# A nanobody against a Thermococcus HPr domain

The nanobody covers a surface of the Thermococcus HPr domain-containing protein where a short, leucine-rich helix lies between a histidine-bearing loop and the edge of a β-sheet. All structures and outcomes here are computed, and none has been tested at the bench.

Target sequence: MKIRKKVVVKNPEGLHARPASELVKALLGVSSEVYIVYKGMKANAKSILNILSLGVDPGAEVEVIVSGEDAEKVIEIVEGILDGEAKK

Starting nanobody: QVQLVESGGGLVQAGGSLRLSCAASGFTFSKYLMGWYRQAPGKEREFVAAINKNGSRTYYADSVKGRFTISRDNAKNTVYLQMNSLKPEDTAVYYCAVEFPVPEDSGSDNEYWGQGTQVTVSS

Structure prediction before any mutation:
């Protein structure tokens, strides 16, 4: 199963620092492939260096691509982190 | 060809300090975020620290925050990891890494690693 979804990054830190670390931690042990696409470039969401290299600021729109049997569950986890507000 | 060479590892007692260096070549160093990972025997590689292209932002794993400092010198194409207050659980091979953003339809790997430098912290 493969899900591709547009998500606005509402997290006030964007995909920097703690949100990037939380995303990688949440995907630890997940068998599905997870990618973040931004401005035509993709990053492996399980790689913190890859995510940080995208430079996604708050309010930016990204696409999340999840491939695997748990894709629906995994996409919700990713959305929750990207939509996270000052709850750190 | 991208090449990353780590140095500065060694044996140190708990509470001690080491400074790792990573010399980079084969790409425009000042354009990319650089990082450090580590891998202990029998474990998967884990993120340690990263620094953005101009050094204005640094990132750390919780396990090293407050003890390790990442820095870079773009004139020397070198990234550093200052490790203070070392603990036996910091024992690992430390790798310098760079990841290049790739176009969405690329199927290739975009992550490059050095050969690593051994850090051993004795109790």

Numbering runs sequentially along each chain, without an antibody scheme. Substitutions are always in the binder, and each mutant is built on and compared with the reference, the best design so far.

## 1. L33M, P101M, P103I

In CDR1, L33 rests on target L49 and L52. In CDR3, P101 meets target M41 and S53, while P103 grazes G40–K42. The mutant comes out behind in the prediction and finds no reliable placement. Removing both prolines may loosen the loop.

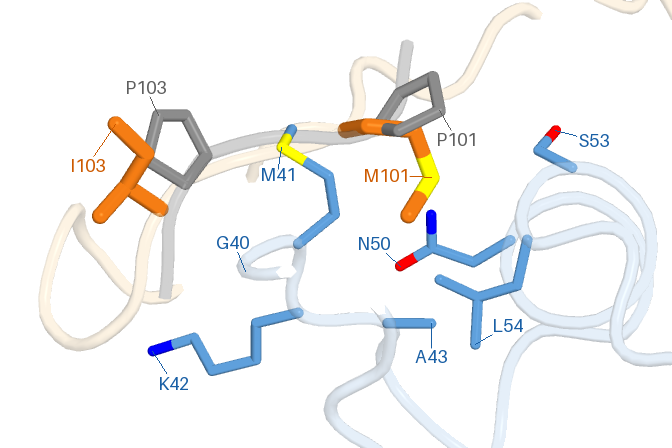
P101M and P103I near target G40–A43, with old side chains gray, new ones orange and target residues blue. Here and below, any dashes link polar atoms that lie close in one sampled model; a bond that most other predictions lack is treated as absent in the text.

## 2. E99A, P101V, V102P

Binder E99 hydrogen-bonds to target S47, N50 and S53 and lies against L49. P101 touches target M41 and S53, and V102 pairs backbones with K42. This combination is predicted to strengthen binding and becomes the reference.

A99 still touches target L49 and N50, V101 fits against M41–A43 and N50, and P102 keeps the backbone bond. Binder E111 takes over the bond to S47. Removing a charge beside a leucine and stiffening the paired backbone could both help, though their effects cannot be separated.

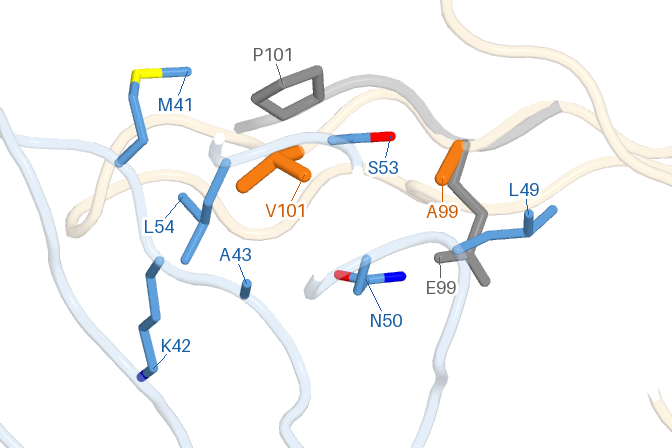
P101V and E99A beside target M41–A43, L49 and N50.

## 3. L33D, V98I, E111Y

Binder L33 contacts target L52, V98 brushes L49, and E111 bonds to S47. The change is predicted to weaken binding greatly, leaving the docking uncertain. Aspartate probably suits a leucine surface poorly, and tyrosine may not replace the carboxylate at S47.

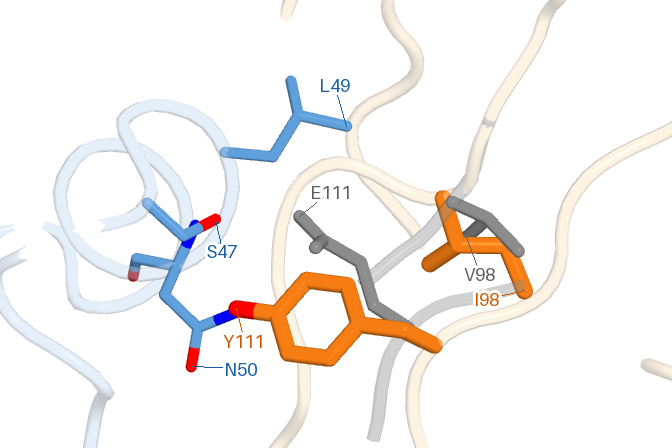
E111Y and V98I, overlaid on the reference pose, near target S47, L49 and N50.

## 4. G35F, A50E, A97V

Binder G35, A50 and A97 all skim target L49, and A50 also skims L52. The mutant comes out behind in the prediction. F35 reaches target L49, L52 and S53, E50 bonds to H16, and V97 meets L49. However, binder L33 loses L52 and framework F47 loses I48, suggesting that added bulk displaces existing packing.

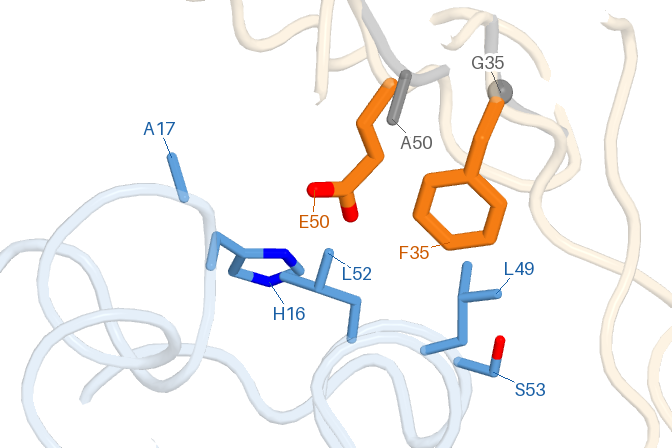
A50E and G35F near target H16, L49 and L52, with the old binder overlaid on the new pose.

## 5. A50I, V101K, E111R

Binder A50 sits near the target leucines, V101 lies against M41–A43 and N50, and E111 bonds to S47. Predicted binding weakens sharply, with no dependable pose. Lysine may be too long for valine's niche and may be repelled by target K42.

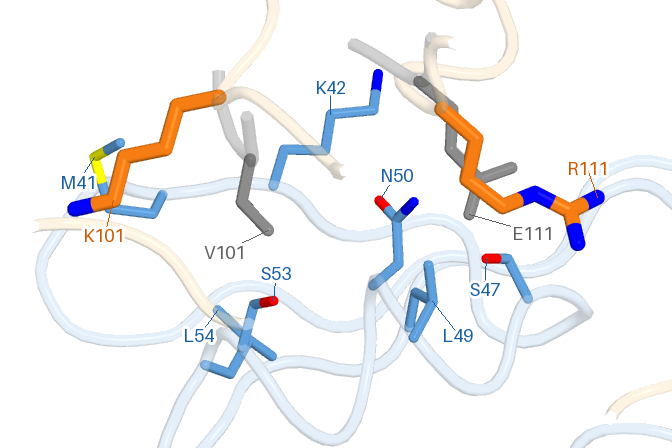
V101K and E111R, overlaid on the reference pose, near target K42, S47 and N50.

## 6. R57S, E104L, E111D

In CDR2, R57 leans on target H16. Binder E104 forms a salt bridge with target R4, touches V37 and K42, and pairs backbones with G40, while E111 bonds to S47. These substitutions are predicted to weaken binding.

S57 has no lasting contact, and D111 bonds to target S47 and N50. L104 preserves the packing and backbone bond but cannot form the salt bridge, a plausible part of the cost.

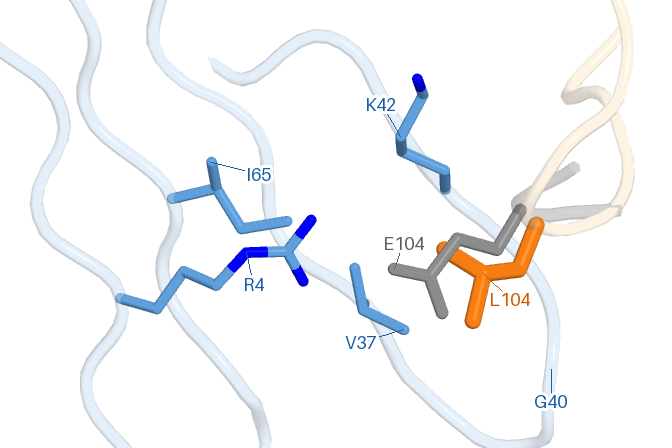
E104L among target R4, V37, G40 and K42.

## 7. Y59F, V101A, E104D

Binder Y59 covers target H16, A17 and L52, V101 sits between sheet and helix, and E104 reaches R4. In the prediction this mutant comes out behind. F59 loses A17, A101 only grazes the target, and D104 makes no stable contact. Aspartate keeps the charge but appears to lack the reach.

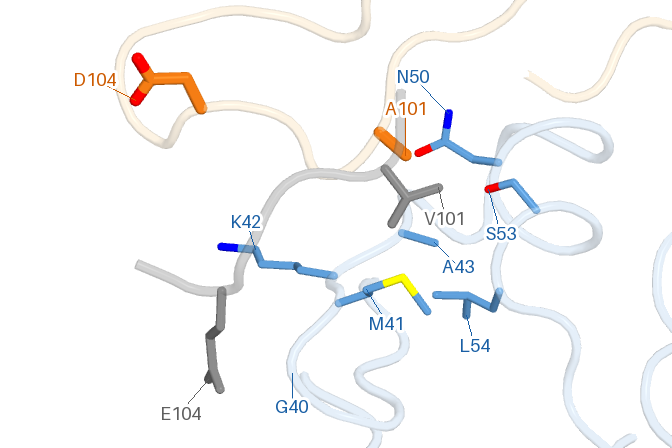
V101A and E104D near target G40–A43 and N50.

## 8. D105G, S106G, N110R

CDR3 residues D105, S106 and N110 have no persistent contact with the target. The mutant comes out ahead in the prediction and becomes the reference.

The new residues make no lasting contact either, but binder L33 regains target L49 and F47 gains L52, while V101 loses K42. The benefit may be indirect, through a more pliable or less negative loop.

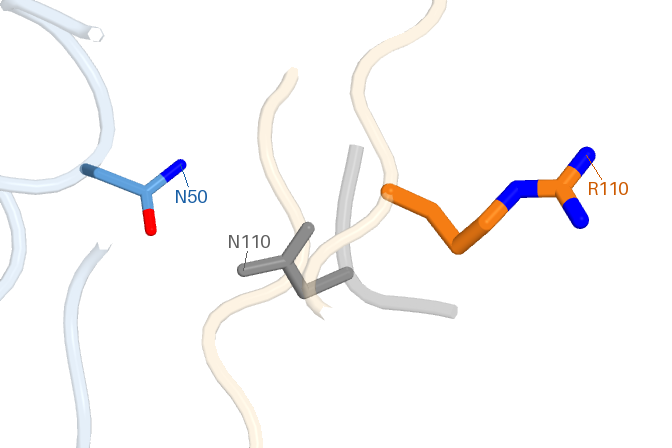
N110R with target N50.

## 9. Y59F, E104S, D109R

In this reference, Y59 hydrogen-bonds to target H16, E104 pairs with R4, and D109 bonds to N44 while touching N50. The substitutions are predicted to weaken binding substantially. F59 and R109 lose those hydrogen bonds, and S104 touches only target G40. Shedding polar anchors across the interface probably adds up.

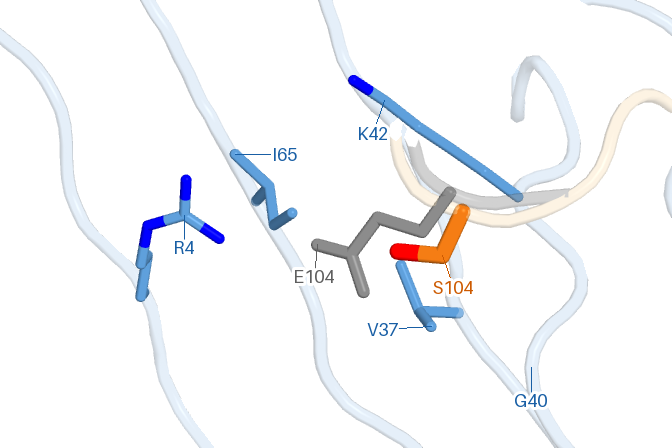
E104S beside target R4, V37, G40 and K42.

## 10. A50T, A97P, D109E

Binder A50 and A97 lie at the fringe of target L49, and D109 engages N44 and N50. This mutant comes out behind in the prediction. T50 meets target L52, P97 meets L49, and E109 keeps the N44 bond. Yet binder L33 loses L49, F47 loses I48, and R57 loses its H16 bond, so filling these gaps may again shift the fit.

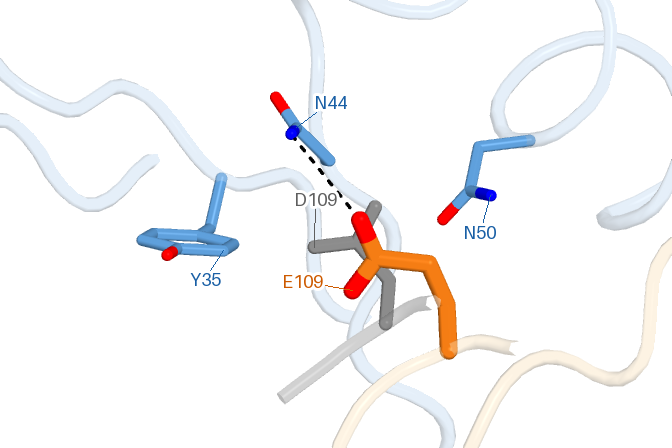
D109E near target Y35, N44 and N50.

## 11. A97P, A99L, P103L

Binder A97 grazes target L49, A99 rests on it, and P103 lies against M41. The prediction puts this mutant far behind. L99 gains no new partner, L103 only brushes M41, and binder D109 lets go of N44. A reshaped CDR3 could be responsible.

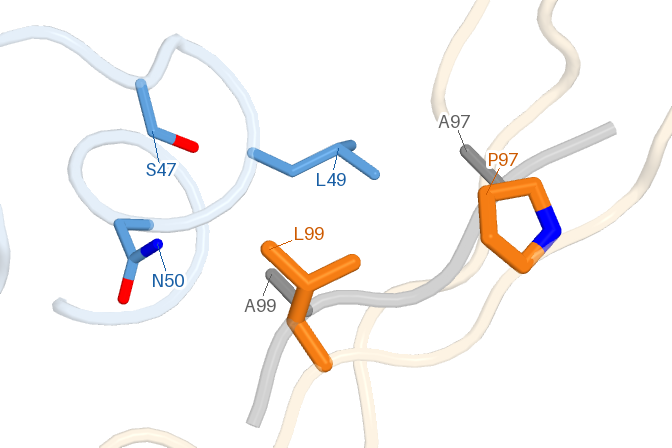
A99L and A97P beside target S47, L49 and N50.

## 12. G35R, Y59V, P103V

Binder G35 borders target L49, Y59 spans H16, A17 and L52, and P103 touches M41. The mutant is predicted to weaken binding severely and has no convincing docked arrangement. Arginine probably crowds the leucine patch, while valine lacks tyrosine's ring and hydroxyl.

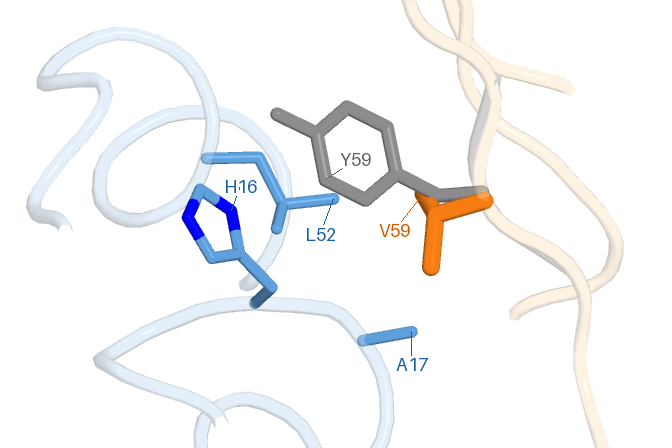
Y59V, overlaid on the reference pose, near target H16, A17 and L52.

## 13. L33E, Y59W, P102Q

Binder L33 covers target L49 and L52, Y59 bonds to H16, and P102 pairs with the K42 backbone. The result comes out well behind in the prediction. Q102 retains the pairing, but E33 hardly reaches the leucines and W59 packs without the hydrogen bond. Binder R57 also loses its salt bridge to target D57. A charge facing the leucines is a likely contributor.

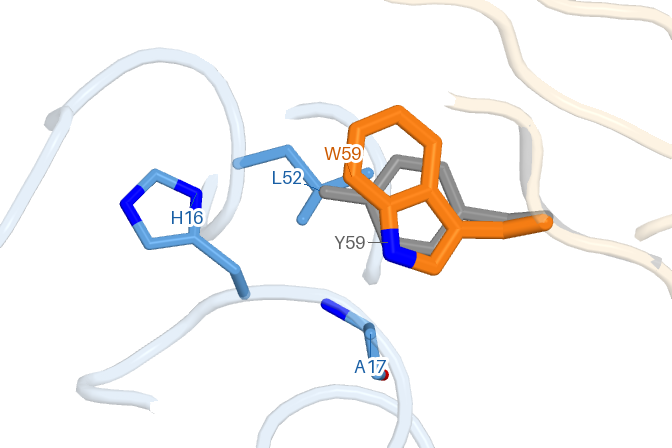
Y59W near target H16, A17 and L52, with the old binder overlaid on the new pose.

## 14. G35A, R57Y, A99L

Binder G35 and A99 flank target L49, while R57 bonds to H16 and pairs with target D57. A large weakening of binding is predicted. Y57 keeps only the packing on H16. A35 still just skims L49 and L99 adds N50, but binder L33 loses L49 and Y37 loses I48. Lost polar bonds and crowding may both matter.

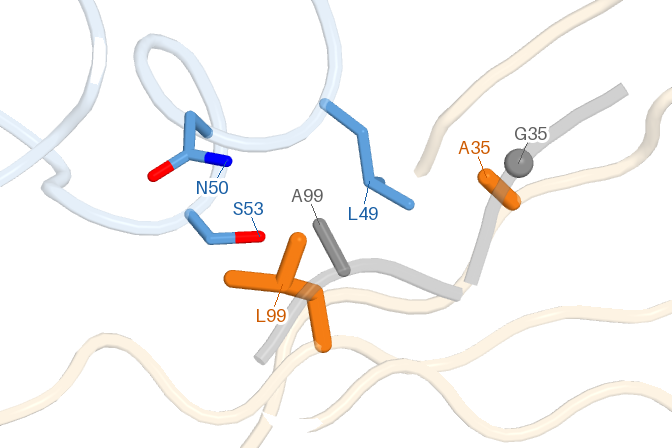
A99L and G35A near target L49, N50 and S53.

## 15. L33Q, V98I, V101N

Binder L33 lies on both target leucines, V98 brushes L49, and V101 contacts A43 and N50. This mutant comes out far behind in the prediction. Q33 keeps only L52, and I98 remains peripheral. N101 bonds to the backbones of target K42 and N50, which may not repay the cost of burying a polar group.

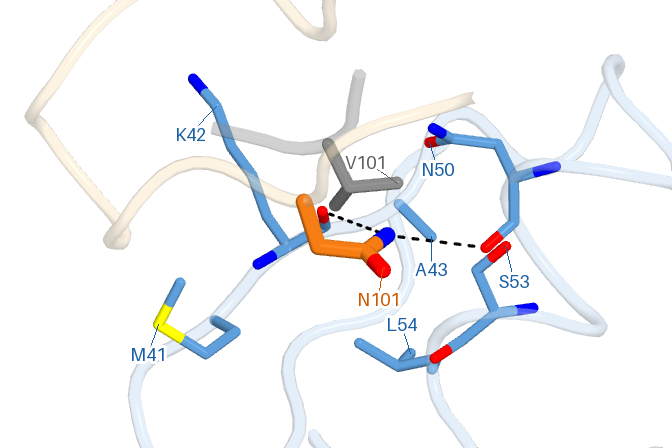
V101N between target M41–A43 and N50, S53 and L54.

## 16. L33W, V101I, E111K

Binder L33 meets target L49 and L52, V101 meets A43 and N50, and E111 bonds to S47. Together the substitutions are predicted to weaken binding markedly. W33 trades L49 for S53, I101 spreads across sheet and helix, and K111 still bonds to S47. Binder Y37 loses I48 and F47 loses L52, hinting that larger residues push the framework off the helix.

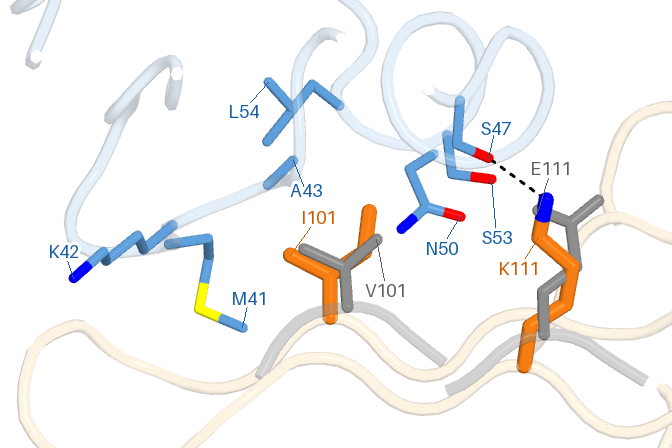
V101I and E111K near target M41–A43, S47 and N50.

## 17. L33M, A99Q, P102V

Binder L33 and A99 share target L49, and P102 bonds to the K42 backbone. The prediction places the mutant far behind. M33 keeps both leucines and V102 keeps the bond, but Q99 touches N50 instead of L49, and binder V101 slips off A43 and N50. The loop may need a small residue at 99, proline at 102, or both.

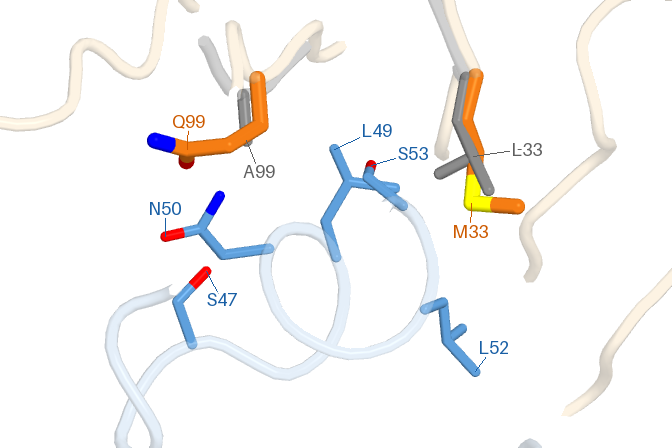
L33M and A99Q beside target L49, N50 and L52.

## 18. L33Y, Y59T, P103R

Binder L33 touches target L49 and L52, Y59 engages H16, A17 and L52, and P103 rests on M41. The mutant is predicted to weaken binding. Y33 and T59 bond to the backbones of target L52 and A17 respectively, and R103 still touches M41. These new bonds apparently fail to offset their lost contacts with L49 and H16.

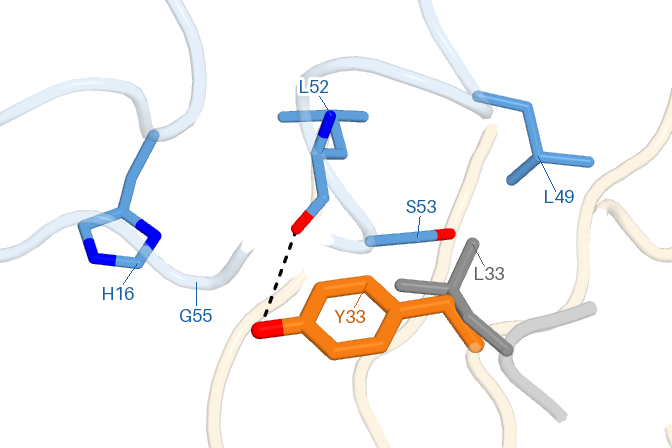
L33Y near target L49, L52 and S53.

## What the target wants

The best design is mutant 8, carrying E99A, P101V, V102P, D105G, S106G and N110R. It comes out far ahead of the start in the prediction, with moderate confidence in its interface.

Final nanobody: QVQLVESGGGLVQAGGSLRLSCAASGFTFSKYLMGWYRQAPGKEREFVAAINKNGSRTYYADSVKGRFTISRDNAKNTVYLQMNSLKPEDTAVYYCAVAFVPPEGGGSDREYWGQGTQVTVSS

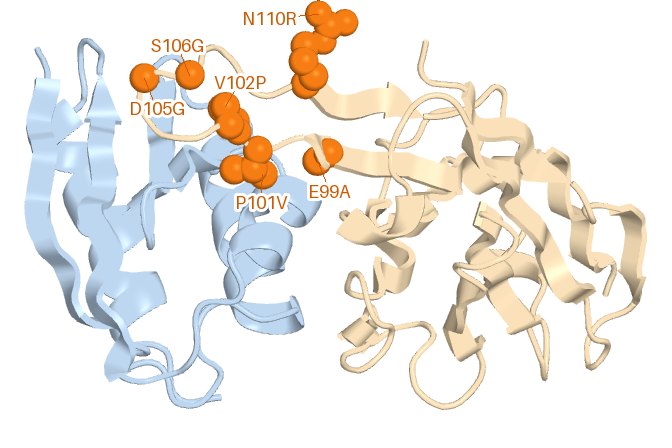
The final complex, with the target pale blue, the binder pale orange and substituted side chains as orange spheres.

Because substitutions always come in groups, preferences at single positions are inferences. The predictions favor a snug nonpolar cover for target I48, L49 and L52, supplied by binder L33, Y37, F47 and A99, with small residues at 35, 50 and 97. Along the sheet edge they favor a compact V101, followed by P102 pairing with the target K42 backbone and P103 against M41. Glycines at binder 105 and 106 with arginine at 110 may help indirectly.

Around this core, the predictions favor polar side chains of the right length: binder Y59 and R57 at target H16, R57 also at target D57, E104 at R4, D109 at N44, and E111 at S47. They disfavor charge or extra bulk against the leucines, shortening or neutralizing E104, and gaining new contacts at the expense of established ones.